# Substitutions in a nanobody against an mRNA interferase

The target is an mRNA interferase from Campylobacterota.

Target sequence: MHFNIYWANLSPVVGREQAGHRPVLVISNDIENQMDIVTVIPVTSRKTGRKVYPNEVLFTLNGKEAILLCHQVRTISKQRLDKKISLLDPKLQQKVIDVLCMRFM

Starting nanobody, numbered sequentially: QVQLQESGGGLVQPGGSLRLSCAASGSIASFDLVGWYRQDPGKGRELVALIIGRDGKIYAGSVKGRFTISRDNAKNTVYLEMSSLKPEDTAVYYCNAAEWTDSDLNENFWGQGTQVTVSS

Modelled complex:
């Protein structure tokens, strides 16, 4: 599970939270993932002209530009997860950790 | 932007079959989330079947084994084949196409709905 991207249903939500069926990156380690919950980062597909901010990571998912919203970390039930899509490129895994840590410094 | 139009609803007897169609006014192939929802009077819309990503399919537990979702990208059409219909399948059925962009962009499009009534 760790650093793998899955389809998930993130609804219901409130406010500006990312909702609906979308890819999520599992950032919790596989020891922690033995429980019924996982910690994830939601993914959005990038529209033309959408800026990528310092608290986000740009990557490619299935030939489409996509953005990891590292500021919207969420712990969810495994029941929200569906099919595995892919492993996040190992080169980007450390970048995600660095961006996550920056918001607490 | 896409416009969706459902057809194929109607009145059927219990145990009967229907095929719902959803015609799109643009390329349906560009949507990663295409599916069918239904709404009983006085309730919210509930998911019936969803095509997710390239080849994923999700069905509500109450319809699994009885309903089949498919899409034909060349015809810009999504189908719901319903068999072994029960009175509890009576609802307005809505076609939906959505993307996983930033949620404030609200790329979530609905058809007008088609009535399915299962009654003896």
């Amino acid at each position: 599970m760790h650093f793998n991207i899955y389809w998930a249903n993130l609804s219901p939500v409130v406010g500006r939270e990312q909702a609906g069926h979308r890819p999520v990156l599992v950032i919790s380690n596989d020891i922690e993932n033995q429980m019924d919950i996982v910690t994830v980062i939601p993914v959005t597909s990038r529209k033309t002209g959408r800026k990528v901010y310092p608290n986000e990571v740009l990557f490619t998912l299935n030939g489409k530009e996509a953005i990891l919203l590292c500021h919207q970390v969420r712990t969810i039930s495994k029941q929200r997860l569906d099919k595995k899509i892919s492993l996040l490129d190992p080169k980007l895994q450390q970048k995600v950790i660095d961006v996550l840590c920056m918001r607490f410094m | 932007q896409v416009q969706l139009q459902e057809s194929g609803g109607g009145l059927v007897q219990p145990g009967g079959s229907l095929r719902l169609s959803c015609a799109a006014s643009g390329s349906i192939a560009s949507f990663d989330l295409v599916g069918w929802y239904r709404q009983d009077p006085g309730k919210g819309r509930e998911l019936v079947a969803l095509i997710i990503g390239r080849d994923g399919k999700i069905y509500a537990g109450s319809v699994k084994g009885r309903f089949t979702i498919s899409r034909d990208n060349a015809k810009n059409t999504v189908y719901l084949e319903m068999s072994s219909l029960k009175p509890e399948d009576t609802a307005v059925y809505y076609c939906n196409a959505a993307e996983w962009t930033d949620s404030d962009l609200n790329e979530n499009f609905w058809g007008q709905g088609t009535q399915v009534t299962v009654s003896s």

All structures and binding effects described here are predicted, and none is measured.

## D55N and T101A

Binder D55, in CDR2, has no stable target contact. T101, in CDR3, rests against target K47 and hydrogen-bonds through its backbone to target R22.

The mutant scores above the starting design and becomes the parent. N55 has no stable contact either, while A101 keeps both interactions and adds a backbone bond to target S45. Binder E99 trades its salt bridge with target K64 for one with K47, which binder E107 releases. Binder S30 gains a backbone bond to K64, and D32 meets target W7. A smaller residue at 101 may let the loop settle closer, although neither substitution is isolated.

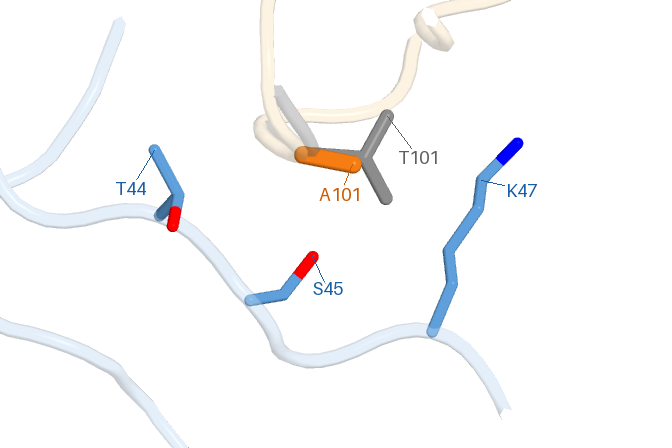
T101A near target T44, S45 and K47, with the old side chain gray, the new one orange and target residues blue. Dashes in these pictures mark polar contacts in a single prediction; only those that persist from model to model count as bonds in the text.

## E107N

In the parent, CDR3 residue E107 has no lasting partner on the target.

Computed binding goes up sharply, and N107 is carried forward. It only grazes target R22, and binder L105 loses a backbone bond to target K47, so the contacts do not explain the gain. Removing an unpaired charge from an acidic loop may favor its bound conformation.

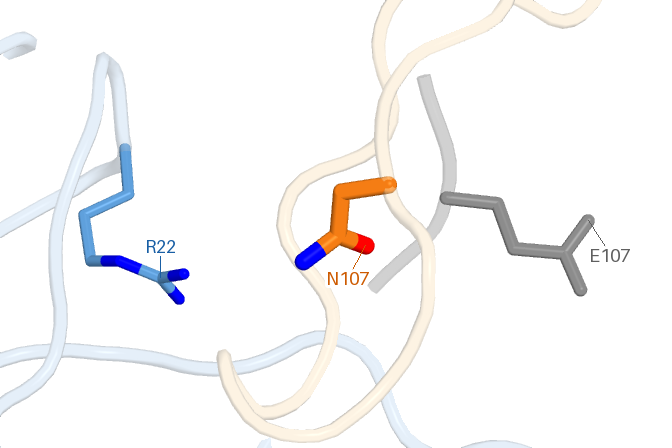
E107N beside target R22.

## I58N and A101E

Binder I58, in CDR2, lies against target D82, while A101 bonds to target R22 and S45 and touches K47.

This mutant is expected to be a much weaker binder, and the parent is kept. No reliable pose emerges. Glutamate may crowd the close backbone approach at 101 despite the nearby lysine, or the lost hydrophobic contact at 58 may matter.

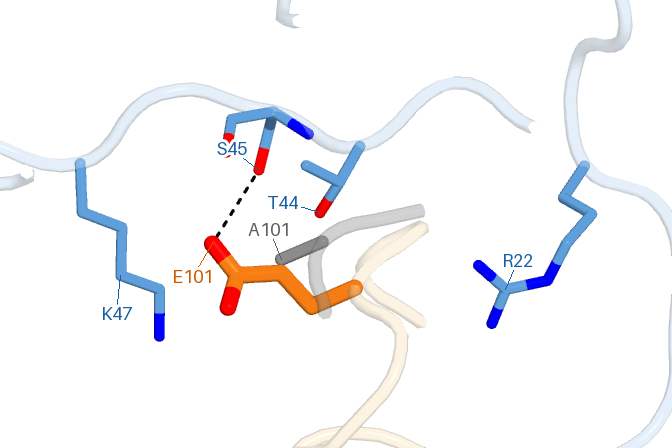
A101E among target R22, T44, S45 and K47.

## S30T and L50R

Binder S30, in CDR1, makes a backbone hydrogen bond to target K64. L50, in CDR2, leans on target H21.

Together the substitutions are expected to help, and both enter the parent. T30 preserves the backbone bond, and binder R50 hydrogen-bonds to H21. Binder D102 gains a bond to target T44, while I58 loosens from target D82. A polar partner may suit the histidine ring better than leucine does, though T30 could contribute.

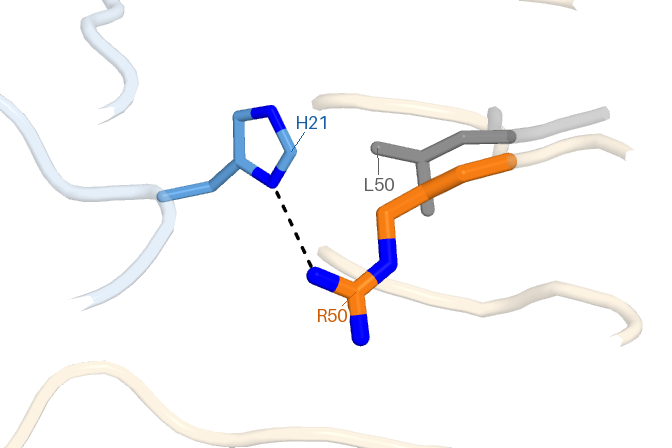
L50R beside target H21.

## E99D

Binder E99, in CDR3, forms a salt bridge with target K47.

The mutant scores far below the parent and is dropped. Its position on the target is uncertain. Aspartate keeps the charge but is one methylene shorter, which suggests that reach matters here.

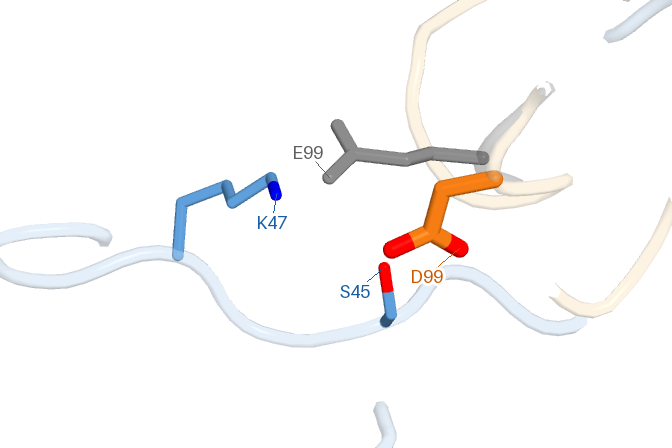
E99D laid onto the parent's pose, near target S45 and K47.

## G53M and E99W

Binder G53, in CDR2, brushes target W7, and E99 pairs with target K47.

Computed binding falls steeply, so the parent stands. The mutant cannot be placed reliably. Tryptophan cannot form the salt bridge, and methionine adds bulk near W7; either could be responsible.

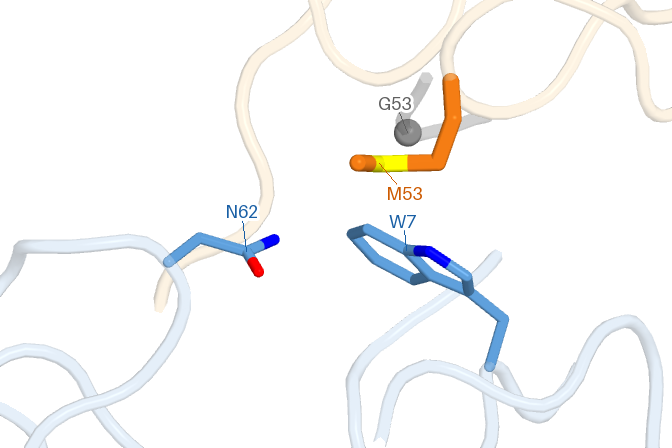
G53M near target W7 and N62.

## S103R and N107Y

Binder S103, in CDR3, nestles against target Q18 and hydrogen-bonds to Q18, R22 and the A19 backbone. N107 has only marginal contact with R22.

The pair is expected to hurt considerably and is not kept. R103 retains the backbone bond to Q18, bonds to the target E17 backbone and touches A19, while Y107 lies against target K47. The serine's other hydrogen bonds disappear, as does binder A101's bond to target S45. The new contacts probably cannot replace that compact network.

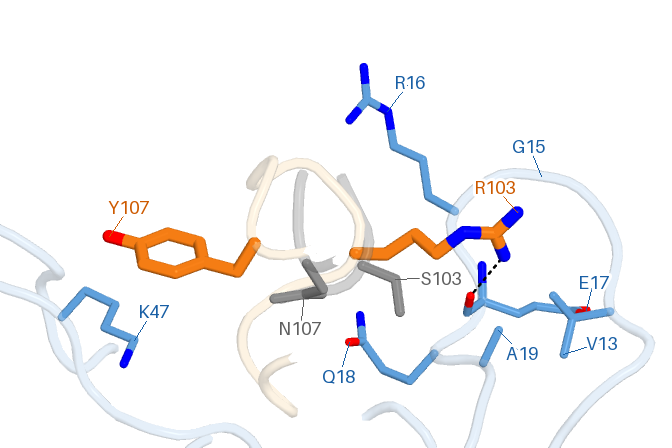
S103R and N107Y, with target E17, Q18, A19 and K47.

## G53F

Binder G53 makes only glancing contact with target W7.

With phenylalanine, a far weaker binder is expected, and glycine stays. No dependable pose is found. As the methionine mutant also suggests, this position may lack room for a large side chain or need glycine's backbone flexibility.

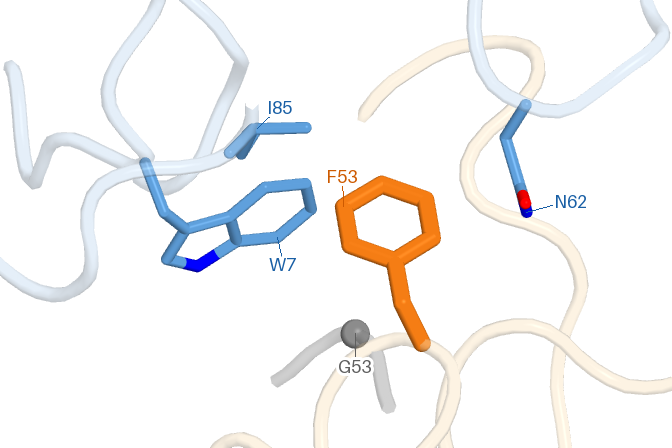
G53F near target W7, N62 and I85.

## G56E and A101E

Binder G56, in CDR2, skims target K83, and A101 sits against target R22, S45 and K47.

The parent scores far above this mutant and is retained. The modelled complex is too uncertain to show whether either glutamate pairs with a lysine. A second loss involving A101E casts suspicion on it, although G56E may also disturb CDR2.

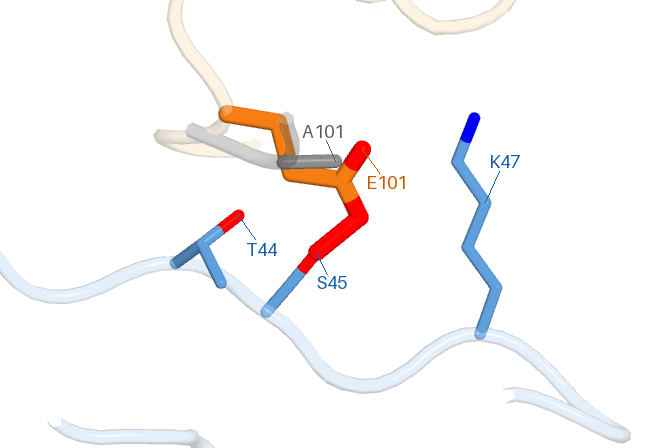
A101E near target T44, S45 and K47.

## L33W and A101Y

Binder L33, in CDR1, rests on target H21, while A101 holds its backbone close to target R22 and S45.

Computed binding drops heavily, and neither substitution is adopted. The binding geometry is unresolved. Both positions already touch the target, so either aromatic ring could be too large.

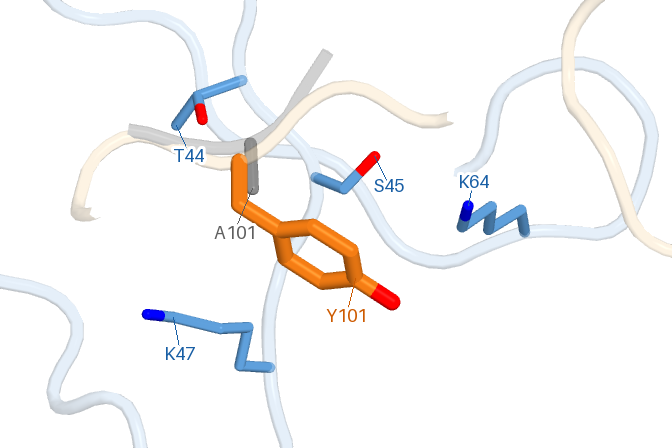
A101Y among target T44, S45, K47 and K64.

## D32E and A101Q

Binder D32, in CDR1, touches target W7 and forms a salt bridge with K64. A101 adjoins target R22, S45 and K47.

These substitutions are expected to hurt badly, leaving the parent in place. The mutant has no trustworthy pose. Neutral glutamine fares like glutamate and tyrosine at 101, consistent with a size limit, but the longer acid at 32 could also be at fault.

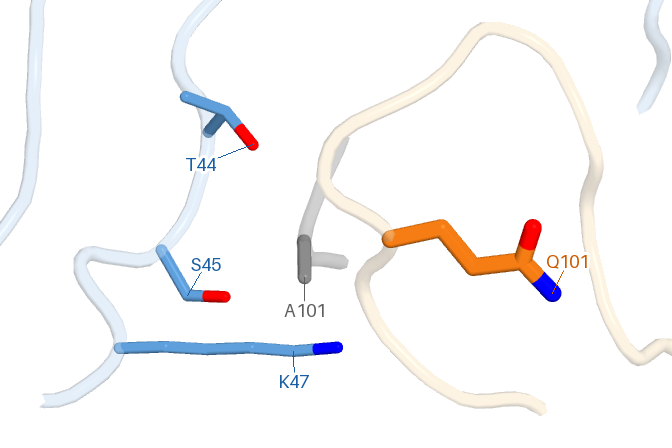
A101Q near target T44, S45 and K47.

## R50L and N55G

Binder R50 hydrogen-bonds to target H21, and N55 now lightly touches target K83.

The mutant scores below the parent and is set aside. L50 lies against H21 without the hydrogen bond, binder I52 loses its H21 contact, and G55 has no stable partner. This supports arginine at 50, although the glycine may share responsibility.

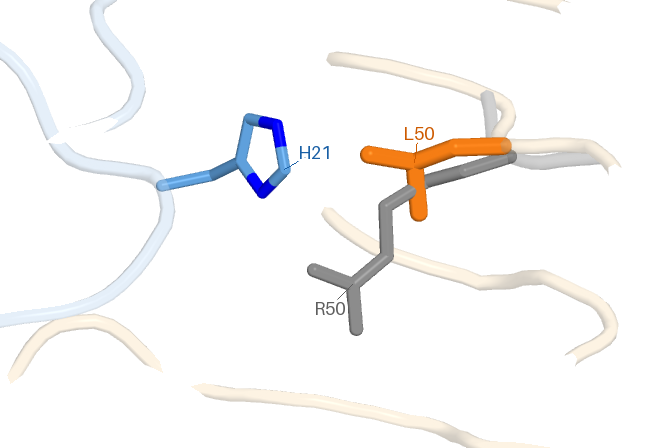
R50L beside target H21.

## N55D and W100T

Binder N55 grazes target K83. W100, in CDR3, contacts target W7, R22, P23, V43, T44, S45 and A66, with backbone hydrogen bonds to R22 and S45.

A much weaker binder is expected, and the parent is unchanged. The mutant cannot be positioned with confidence. Because the starting design tolerates D55, the likelier cause is that threonine cannot fill the space occupied by the indole ring.

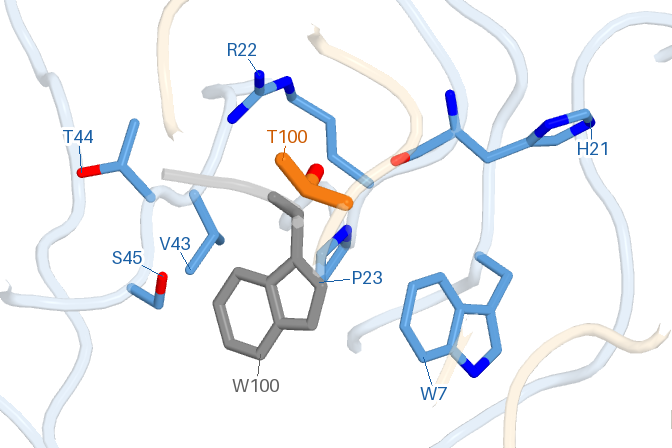
W100T laid onto the parent's pose, with target W7, R22, P23, V43, T44 and S45.

## D32L

Binder D32 sits against target W7 while pairing with K64.

Computed binding goes down markedly, so aspartate is retained. No convincing pose results. Leucine could in principle contact the tryptophan but cannot pair with lysine, suggesting that hydrophobic contact is insufficient here.

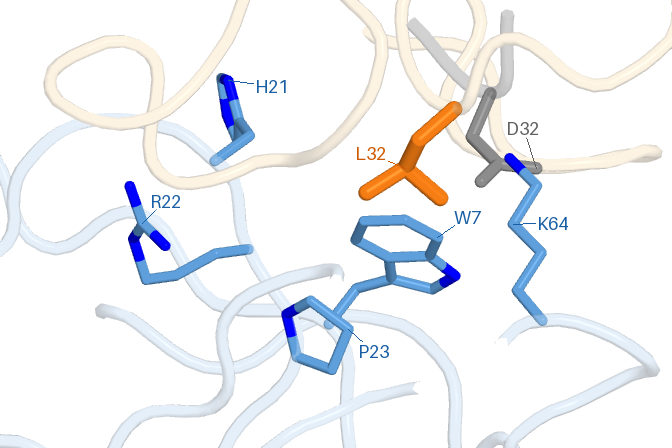
D32L laid onto the parent's pose, near target W7, H21 and K64.

## T30I and D102N

Binder T30 bonds through its backbone to target K64. D102, in CDR3, touches and hydrogen-bonds to target T44 and forms a salt bridge with the target's R50.

This combination scores well below the parent, by a large margin, and is discarded. Its placement is unreliable. Isoleucine could still make the backbone bond, whereas asparagine removes the charge, so the lost salt bridge is the more plausible cause.

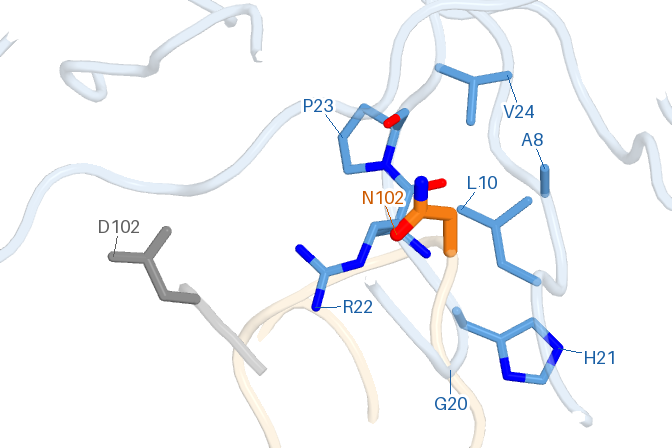
D102N laid onto the parent's pose, with target H21, R22 and P23.

## S103Y and N107Q

Binder S103 hydrogen-bonds to target Q18, A19 and R22, and N107 lies at the edge of R22.

The mutant is expected to be a weaker binder and is not carried forward. Y103 keeps the backbone bond to Q18 and both touches and hydrogen-bonds to target R16, but loses the serine's other bonds. Q107 brushes R22 much as asparagine does, which points toward position 103 as the cause.

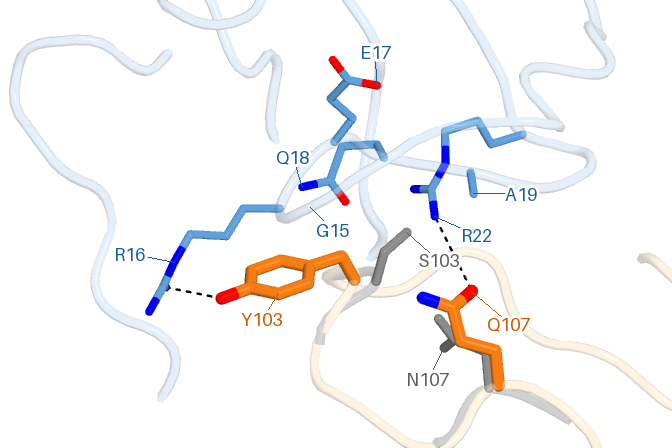
S103Y and N107Q, with target R16, Q18, A19 and R22.

## I58Q and E99Y

Binder I58 only skims target H21 and D82, whereas E99 is paired with target K47.

Computed binding declines greatly, and the parent remains. The pose is indeterminate. Losing the glutamate probably matters more than changing the peripheral I58, in keeping with the other substitutions at 99.

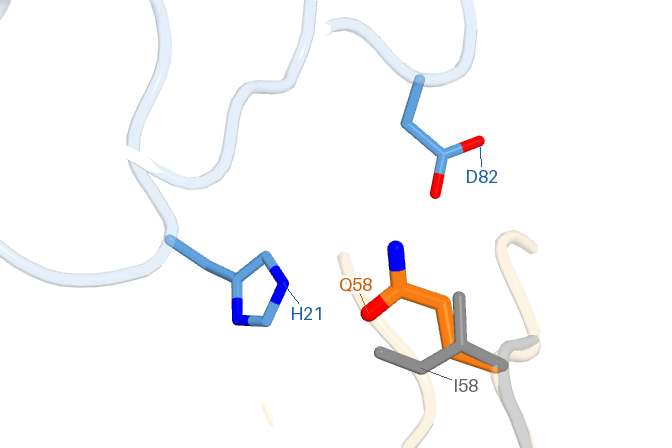
I58Q laid onto the parent's pose, near target H21 and D82.

## I52P and S103G

Binder I52, in CDR2, lies against target W7 and H21. S103 bonds to target Q18, A19 and R22.

The substitutions are expected to hurt severely, and both are rejected. No well-defined complex is obtained. Proline may distort CDR2, and glycine removes the serine hydroxyl, but their effects cannot be separated.

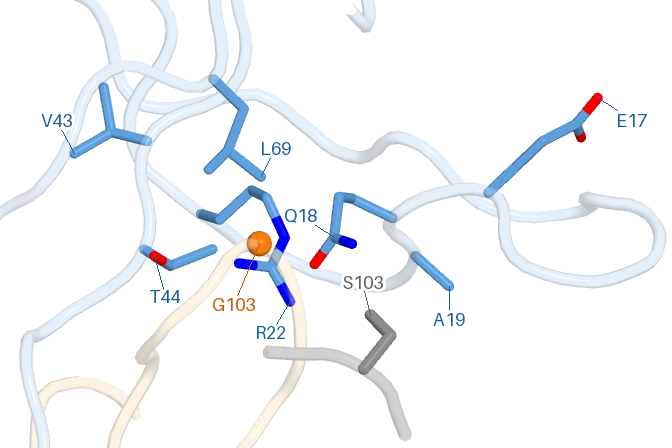
S103G laid onto the parent's pose, near target Q18, A19 and R22.

## D32S

Binder D32 contacts both target W7 and K64.

Serine scores far below aspartate, and the parent is kept. The mutant's pose is again uncertain. Since neither a small polar residue nor leucine substitutes, the charge pairing with K64 is probably important.

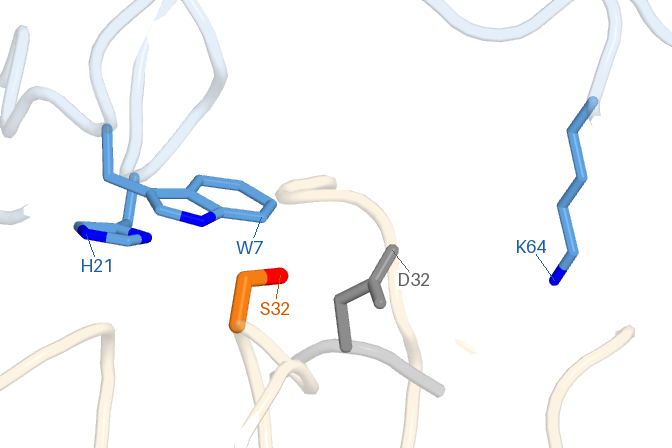
D32S near target W7, H21 and K64.

## Final design

The best design carries S30T, L50R, D55N, T101A and E107N. It scores far above the starting nanobody, and its interface is predicted with confidence.

Final sequence: QVQLQESGGGLVQPGGSLRLSCAASGSIATFDLVGWYRQDPGKGRELVARIIGRNGKIYAGSVKGRFTISRDNAKNTVYLEMSSLKPEDTAVYYCNAAEWADSDLNNNFWGQGTQVTVSS

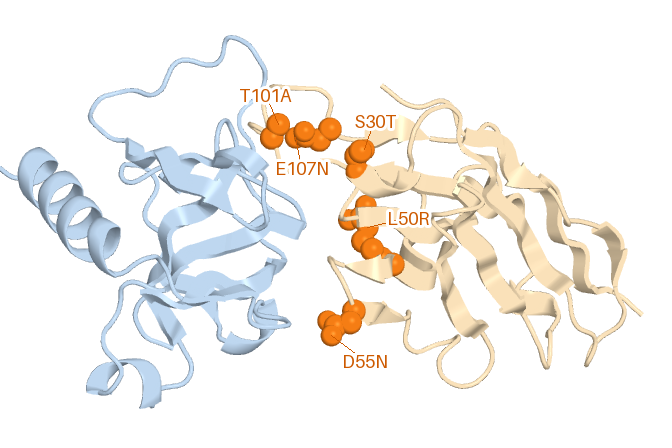
The final complex, with the target pale blue, the binder pale orange and side chains that differ from the start as orange spheres.

## What the predictions favor

The predictions favor an interface centered on binder CDR3. Tryptophan at 100 spans the target surface around W7, P23 and V43, and a small residue at 101 accompanies backbone bonding to target R22 and S45. Serine at 103 fits the target's Q18 loop, and neutral asparagine is preferred to glutamate at 107.

Acidic binder residues meet basic target residues: D32 with K64, E99 with K47, and D102 with the target's R50. Around target W7 and H21, the models favor hydrophobic L33 and I52, glycine at 53, and a hydrogen-bonding arginine at binder position 50.

The clearest changes to avoid are removing the charge at 32, shortening E99 and adding bulk at 53. Large residues at 101 or 103, a small one at 100 and a neutral one at 102 also appear unfavorable, although that evidence comes only from paired substitutions.